# Recognizing an acidic surface on glycine cleavage system H protein

A protein surface that mixes carboxylates, exposed hydrophobic side chains and open backbone makes competing demands on a binder. The nonpolar groups favor burial, while the polar groups beside them give up their water only at a cost. The bacterial glycine cleavage system H protein poses this problem at a site built from strands, loops and neighboring helical segments. The binder considered here is a helical miniprotein of 94 residues.

Target sequence: MKFTKDHEWVEITGNEAFVGITAYAAEALGDVVFVEIPDVGKTLKKGDSFAVVESVKAASDVYAPVSGEVIEANTDLSGAPETINAVPEAGGWIAKIKLSDVSELDALMDRAAYEDYLSTL

Starting binder sequence: SPVERMVELFDKLDAEEKRGFAEIVIKRQDRLERRLERLAREGSPDYDRVRGDYVNGLALLLAFAARLEADGDRAAAERVARRYEEALGFARRQ

This is the structural model for those sequences.
């Protein structure tokens, strides 16, 4: 699993990846009430806002950690957005992306680096 | 249901927090309207799901307006009720 400074995670399988928000981000938001999942077929560039996670207190953009095409979105989050609080780094995935530039993964943090980054906040 | 959960959360909030949450729902309806117009033009298979999200938002706007009115926050209740009526008109045109 790879991570961004914006608290997104990426789980890679071949040339495809699941993307979501980290447990740190989910805890910081509190009770998630809405998730705006992306349209299937949307082309993303690294850094694009592709989803929104909202609590009673705040809305947070979710940024694409890598470039690619959205090939699946987690439609369960429309009816059960609290899944992000319960299992943020597993069943709480937001989108599946077909990668267009696998070299972009080299800039992402592993879990140890991400935890070190969190310690500086 | 997600609507019932949101209403339960709303009922626990103080007056300022209620206005803030109502604004979040209002802004969400604005984003969903733009998204629905795009999905309709594209013939997207996501249209029906997003329209379902929009209809849930109508229920929230109506419920929040009634609660703000019962609390005596007339300005907030009127703002939310107006947004509800606009959203209902949009939904009927879809």
């Amino acid at each position: 699993m790879k991570f961004t400074k914006d608290h997104e995670w990426v789980e890679i399988t071949g040339n495809e990846a699941f993307v979501g928000i980290t447990a740190y981000a989910a805890e910081a938001l509190g009770d998630v009430v809405f998730v705006e999942i992306p349209d299937v077929g949307k082309t993303l560039k690294k850094g694009d806002s592709f989803a929104v996670v909202e609590s009673v207190k705040a809305a947070s953009d979710v940024y694409a950690p890598v470039s690619g095409e959205v090939i699946e979105a987690n439609t369960d989050l429309s009816g059960a957005p609290e899944t992000i609080n319960a299992v943020p780094e597993a069943g709480g995935w937001i989108a599946k992306i077909k990668l267009s530039d696998v070299s972009e993964l080299d800039a992402l943090m592993d879990r140890a680096a991400y935890e070190d980054y969190l310690s500086t906040l | 249901s997600p609507v019932e959960r949101m209403v339960e959360l709303f009922d626990k909030l103080d007056a300022e927090e209620k206005r803030g949450f109502a604004e979040i729902v209002i802004k969400r309806q604005d984003r969903l309207e733009r998204r629905l117009e795009r999905l309709a033009r594209e013939g997207s298979p996501d249209y029906d799901r997003v329209r379902g999200d929009y209809v849930n938002g109508l229920a929230l706007l109506l419920a929040f307006a009634a609660r703000l009115e019962a609390d005596g926050d007339r300005a907030a209740a009127e703002r939310v009720a107006r947004r509800y009526e606009e959203a209902l008109g949009f939904a009927r045109r879809q």

All structures and binding outcomes here are computed, and none comes from experiment.

In the starting model, binder helix 1 lies against target V32, V33, F34, V56 and E82. Helix 2 runs from the hydrophobic patch of target V33, F34 and V56 toward the acidic E54, E36 and D39, and helix 3 reaches target F34, I37, V40 and T75. Each variant is made from the best design so far, called the template, and is compared with it. Residues belong to the binder unless identified as the target's.

## 1. I24Y

Swapping in I24Y is predicted to leave a far weaker binder. In the template, I24 on helix 2 rests against target K57, whose methylene chain offers a nonpolar surface. With tyrosine there, the binder has no reliable placement on the target. The longer, rigid ring may not fit the space that isoleucine occupies, although there are no dependable new contacts to confirm this. I24 is retained.

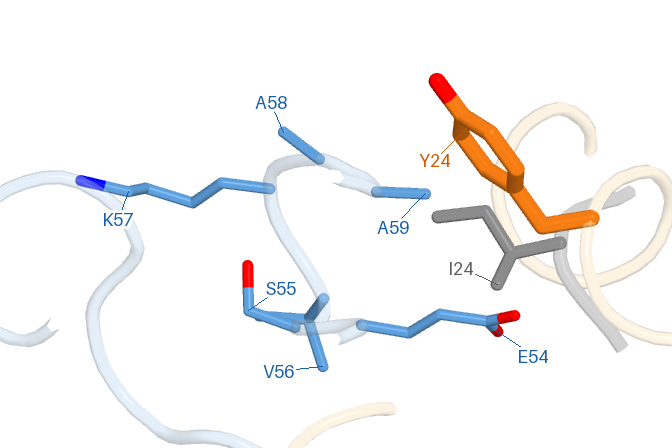
The I24Y change, with the old side chain in gray, the new one in orange and target residues E54 through A59 in blue. In every panel, a dashed line is a polar contact in that particular model; the text follows the consensus of the predictions, so the two can differ.

## 2. D48A

The computed outcome of D48A is a complex of about the same stability. Position 48 lies on helix 3, and neither aspartate nor alanine makes a persistent contact with the target. Removing a negative charge might seem useful against an acidic partner, but this one is probably too remote to matter. The template keeps D48.

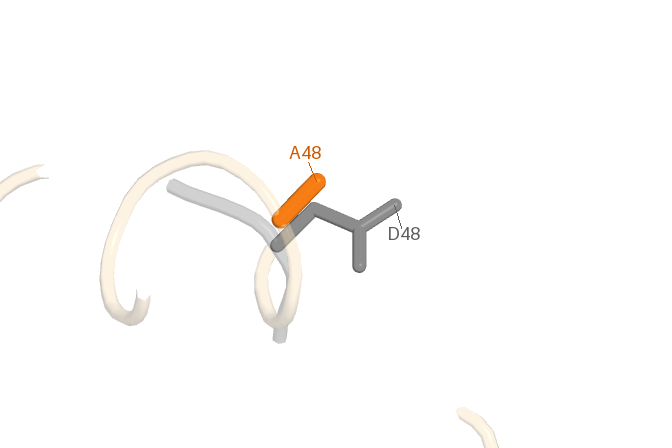
The D48A change, with no target residue near enough to be drawn.

## 3. R5H/V25Y

On this prediction, R5H/V25Y would make binding much weaker. R5 on helix 1 ordinarily hydrogen-bonds to the backbone of target V32 and lies against target E82, while V25 on helix 2 touches target F34. The variant cannot be positioned with confidence. Histidine lacks arginine's reach and most of its charge, and tyrosine could crowd the target's phenyl ring, so either change or both may be responsible. Neither is carried forward.

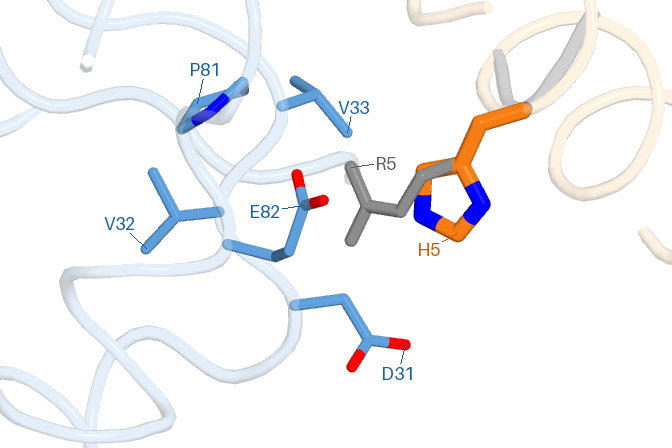
The R5H change, laid onto the template's pose, near target D31, V32, V33 and E82.

## 4. I24L/R38L

Where I24L/R38L is made, predicted affinity is essentially preserved. Both positions are on helix 2. L24 contacts target F34 where isoleucine met target K57, and L38 gives up arginine's salt bridge to target D39 without finding a new partner.

The simplest reading is that position 24 accepts an aliphatic group of similar size and that the R38 bridge is dispensable, perhaps because R35 also pairs with target D39. A gain at one position could, however, mask a loss at the other. The template is unchanged.

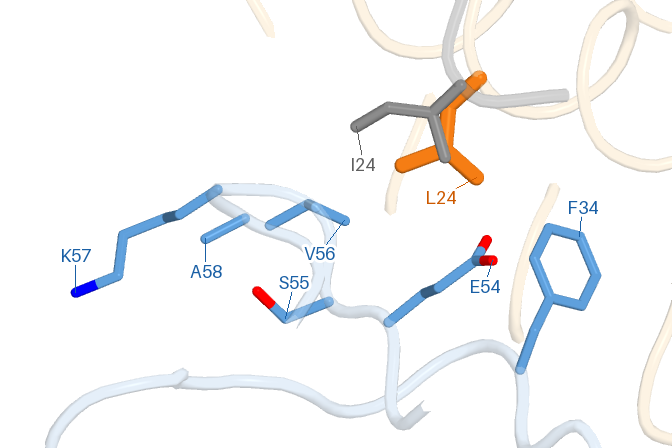
The I24L change beside target F34 and the segment from E54 to A58.

## 5. R35L/D53I

Introducing R35L/D53I is expected to give a much poorer binder. R35 on helix 2 does double duty in the template, forming a salt bridge with target D39 and a hydrogen bond to the backbone of target I37. D53 on helix 3 only grazes target S78. The variant yields no trustworthy arrangement of the complex. Leucine can supply neither of arginine's polar interactions, which is a plausible cause, but the effect of isoleucine cannot be separated from it. Both changes are discarded.

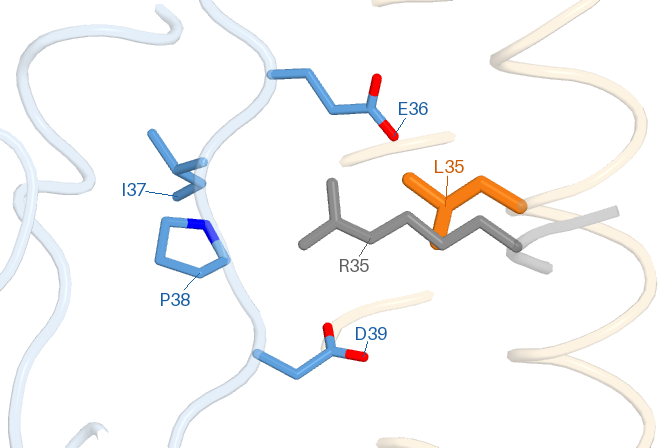
The R35L change near target E36, I37, P38 and D39.

## 6. F21W/R31A

The modelled effect of F21W/R31A is a large destabilization of the complex. These helix 2 positions serve different chemistries: F21 covers target V33 and V56, and R31 forms salt bridges with target E36 and E54. With both changed, the binding geometry becomes uncertain. An indole may be too broad for the surface between the valines, and alanine leaves the carboxylates without their cationic partner. The loss cannot be assigned to either alone, and the template stands.

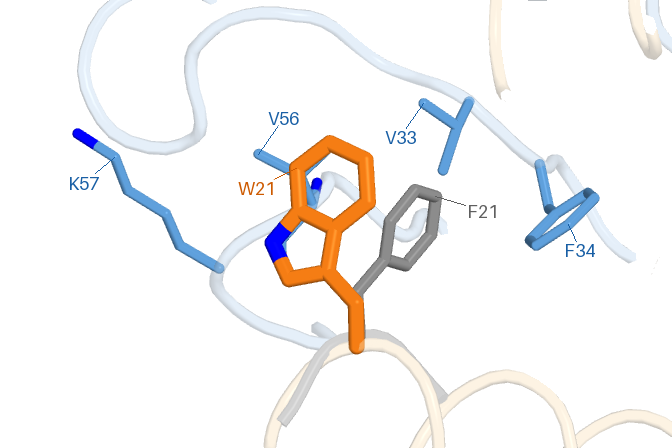
The F21W change, superimposed on the template's pose, with target V33, F34, V56 and K57.

## 7. V25Y/R28M

By this calculation, V25Y/R28M would weaken binding greatly. V25 and R28 sit about a turn apart on helix 2, both against target F34, and the variant finds no convincing docked position. Both variants containing V25Y thus fare badly, which suggests that there is little room for a ring at position 25. The evidence is circumstantial, because each also replaces an arginine at the interface. Neither change is kept.

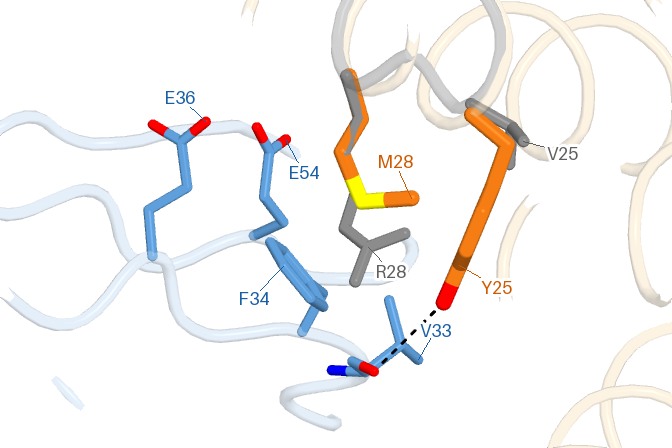
The V25Y/R28M changes with target V33, F34, E36 and E54.

## 8. M6Q

With M6Q in place, the binder's predicted affinity climbs. M6 on helix 1 lies against target V33 and F34. Glutamine keeps both contacts and adds a hydrogen bond to the backbone of target V33, while I24 gains a contact with target E54.

Glutamine is close to methionine in length but ends in an amide. The gain plausibly comes from covering the same surface while also satisfying a backbone group at the edge of the hydrophobic patch. This variant becomes the template.

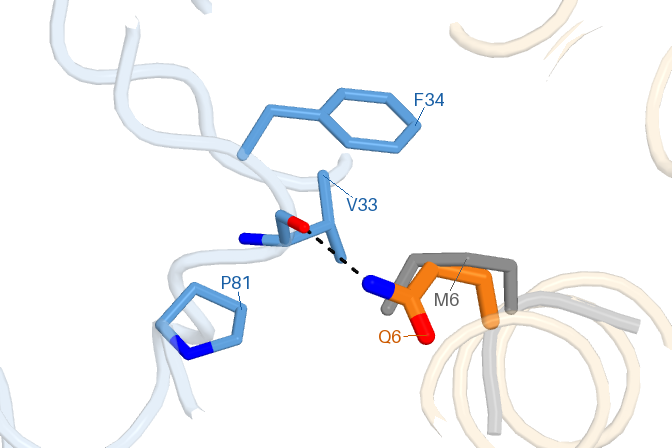
The M6Q change beside target V33, F34 and P81.

## 9. R31K

Swapping in R31K leaves a binder predicted to be about as good as the template. Arginine's broad guanidinium group pairs with both target E36 and E54, whereas lysine pairs only with target E36. Q6 also loses touch with target F34, and I24 trades target E54 and A58 for F34. A cation that reaches target E36 appears to be sufficient here. With no clear gain, R31 stays.

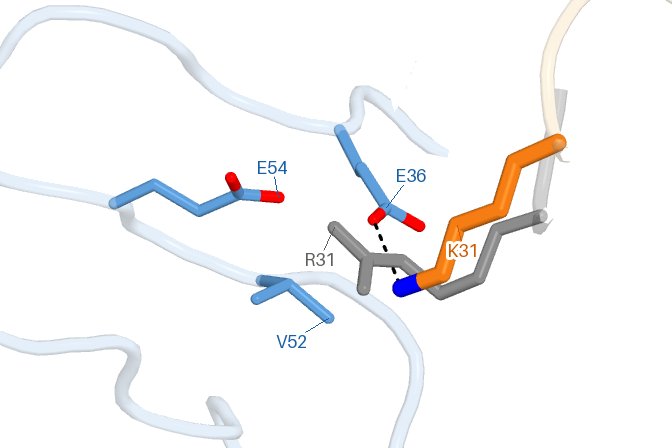
The R31K change with target E36, V52 and E54.

## 10. R28P/D46E

The predicted result of R28P/D46E is a severely destabilized complex. In the template, R28 lies across target F34 and E54, and D46 on helix 3 hydrogen-bonds to the backbone of target V40, close to the like charge of target D39. No dependable binding mode emerges for the variant. Proline lacks the amide hydrogen that a helix needs, so distortion of helix 2 is a likely cause, though the longer acid at position 46 may contribute. Both changes are dropped.

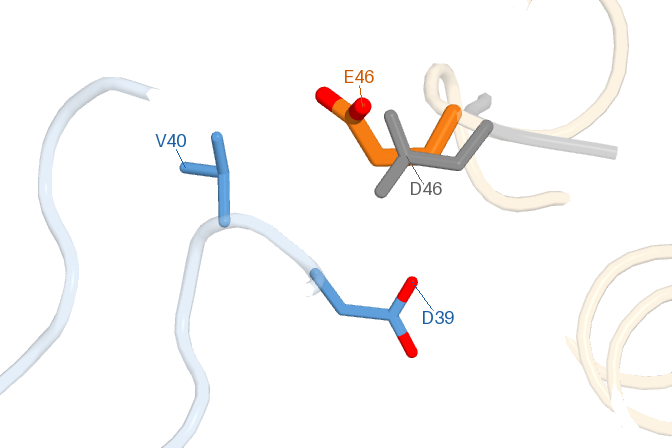
The D46E change next to target D39 and V40.

## 11. L9Y

On this prediction, L9Y would make little difference to binding. L9 on helix 1 contacts target D31 and V56. Tyrosine keeps both, reaches target V33 and hydrogen-bonds to target D31.

Its neighbors rearrange as well. R5 leaves target V32 and E82 for a hydrogen bond to the backbone of target G79, and Q6 loses target V33, while P2 gains target G79 and F21 gains target F34. The gains and losses seem to cancel, so a new hydrogen bond is best judged together with what it displaces. The template retains L9.

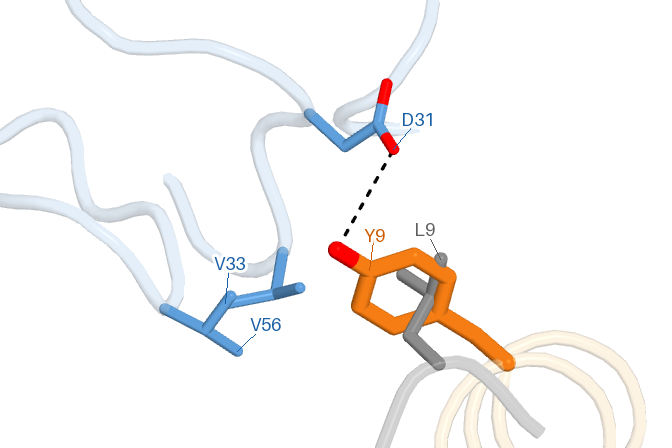
The L9Y change among target D31, V33 and V56.

## 12. R31N

Where R31N is made, computed affinity slips. The short, neutral asparagine only brushes target E36, and the salt bridges to target E36 and E54 disappear. Elsewhere, I24 loses target A58 and P2 gains target G79. Set beside the tolerated lysine, this result suggests that position 31 needs a positive charge on a long side chain, for which polarity alone is no substitute. R31 is kept.

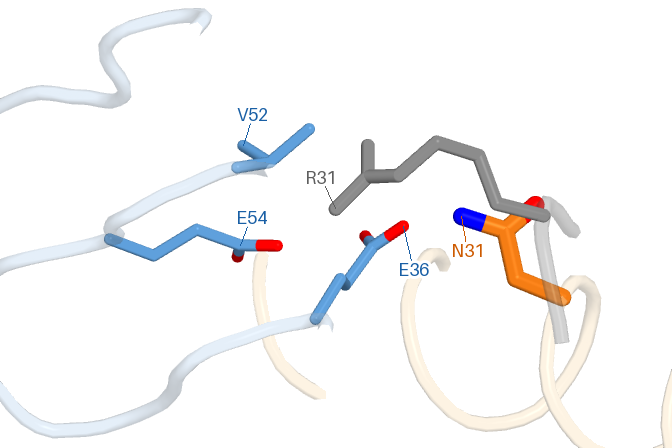
The R31N change with target E36, V52 and E54.

## 13. D46L

Substituting D46L is predicted to produce a weaker binder. Leucine removes the close approach of like charges and settles against target D39, but it cannot make aspartate's hydrogen bond to the backbone of target V40. In this template, that bond may be worth more than the repulsion costs, or a hydrocarbon may simply be a poor neighbor for the target's carboxylate. D46 remains.

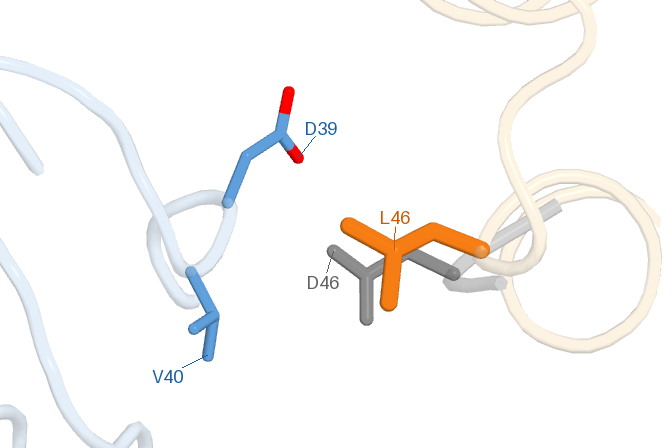
The D46L change next to target D39 and V40.

## 14. L9M

As modelled, L9M leaves the stability of the complex about the same. Methionine keeps the contact with target D31 and exchanges target V56 for V33, while F21 picks up target F34. Leucine, tyrosine and methionine all perform similarly, which implies that position 9 can present its nonpolar surface in several shapes. The change is not adopted.

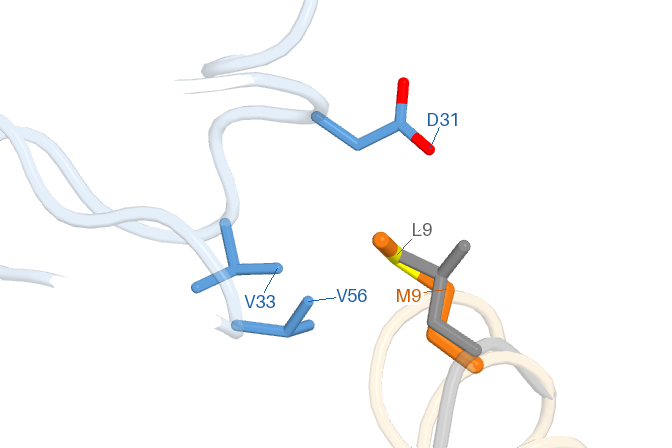
The L9M change among target D31, V33 and V56.

## 15. R5N

According to the prediction, R5N would make binding weaker. In this template, R5 hydrogen-bonds to the backbone of target V32 and forms a salt bridge with target E82. Asparagine makes only a glancing contact with that glutamate. L9 also loses target D31, although I24 gains target V56. The likely cost is the removal of a long cation from the region between target D31 and E82. The template keeps R5.

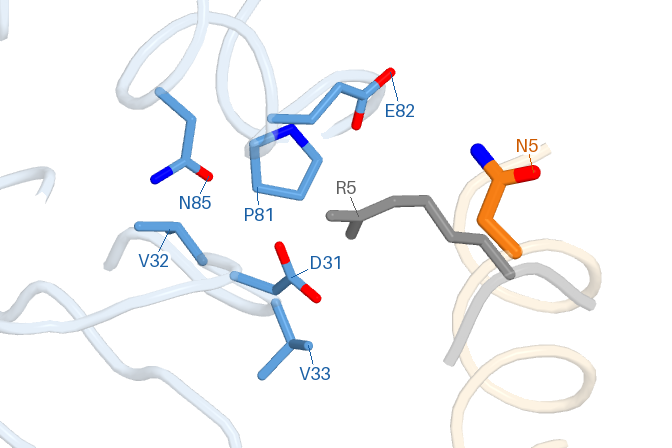
The R5N change near target D31, V32, E82 and N85.

## 16. D53E/L60V

With D53E/L60V, predicted affinity climbs steeply. Both changes are on helix 3. Whereas D53 scarcely reaches target S78, E53 hydrogen-bonds to it and also lies against target F34. The smaller V60 gives up leucine's contact with target F34.

The adjustment spreads across the interface. R5 gains a salt bridge with target D31, P2 meets target G79, and the loop residue L13 meets target V56. Meanwhile, Q6 loses its hydrogen bond to target V33, and both Q6 and V25 release target F34.

Glutamate's extra methylene offers an attractive explanation, but a smaller residue at position 60 may also let the helices settle differently, and neither change is tested alone. Both enter the template alongside M6Q.

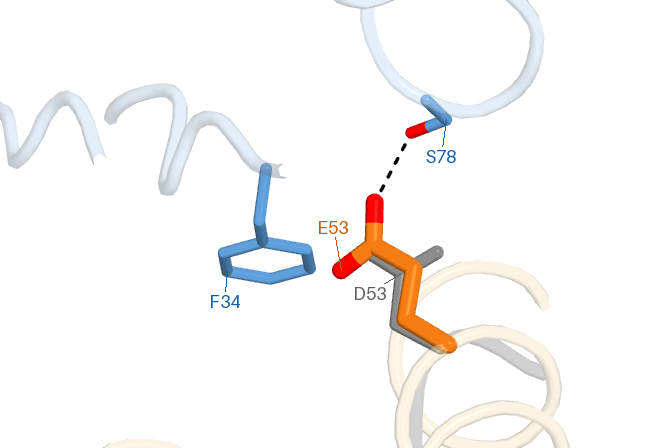
The D53E change with target F34 and S78.

## 17. R5K

Swapping in R5K is expected to leave a roughly equivalent binder. Arginine engages target D31, the backbone of target V32 and target E82, yet lysine holds no lasting contact at all. The contacts therefore do not explain the outcome. Since neutral asparagine does worse, albeit in an earlier template, a positive charge near these acids may matter more than any particular bond. R5 is retained.

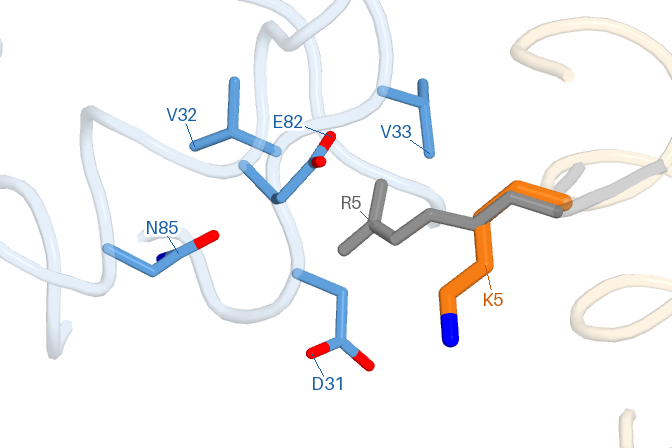
The R5K change near target D31, V32, E82 and N85.

## 18. R28W

The computed outcome of R28W is a strongly destabilized complex. R28 lies against target F34 and forms a salt bridge with target E54. Tryptophan spreads over target F34, V35, E36, V52 and E54, and Q6, I24 and V25 all gain contact with target F34.

However, target E54 loses its salt bridges to both R28 and R31, while P2 parts from target G79 and I24 from target A58. The indole probably shields a carboxylate from water while depriving it of counter-charges, a penalty that broader packing does not repay. R28 stays.

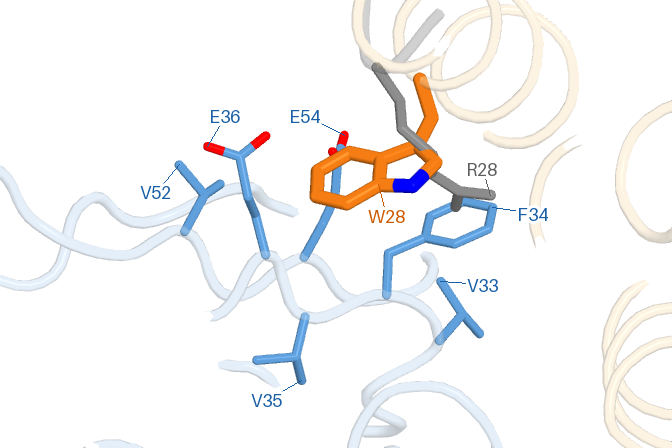
The R28W change against target F34, V35, E36, V52 and E54.

## The resulting design and the needs of the site

The best design overall is variant 16, which carries M6Q/D53E/L60V and is predicted to bind far better than the starting design, with a confidently modelled interface.

Final binder sequence: SPVERQVELFDKLDAEEKRGFAEIVIKRQDRLERRLERLAREGSPDYDRVRGEYVNGLAVLLAFAARLEADGDRAAAERVARRYEEALGFARRQ

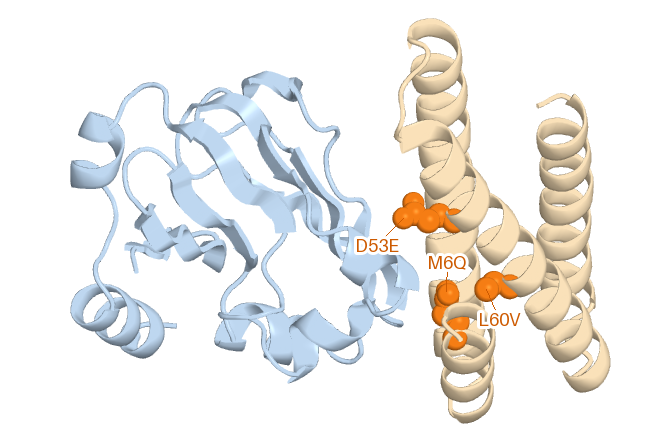
The whole final complex, with the target in pale blue, the binder in pale orange and the side chains that differ from the start as orange spheres.

The predictions favor a moderately sized nonpolar cover for the target's hydrophobic patch. L9, L13 and F21 meet target V56, F21 also meets target V33, and L32 meets target F34. Position 9 accepts several shapes, whereas nearby position 24 appears to prefer an aliphatic side chain to tyrosine.

Around this patch, they favor long cations facing the target's acids: R5 near target D31 and E82, R28 at target E54, R31 at target E36 and E54, and R35 at target D39. Lysine serves at positions 5 and 31, and R38 seems dispensable. They also favor polar side chains long enough to pack as well as hydrogen-bond, namely Q6 at target V33 and, in combination with V60, E53 at target F34 and S78. The Q6 hydrogen bond does not persist in the final model, so its continuing value is uncertain.

The changes to avoid, on these predictions, are short neutral residues at positions 5 and 31, bulky rings at 24 and 28, and leucine in place of D46. Paired changes cast less certain doubt on tyrosine at 25, tryptophan at 21, leucine at 35 and proline within helix 2. Above all, the models disfavor extra packing that leaves the target's E54 without a cationic partner.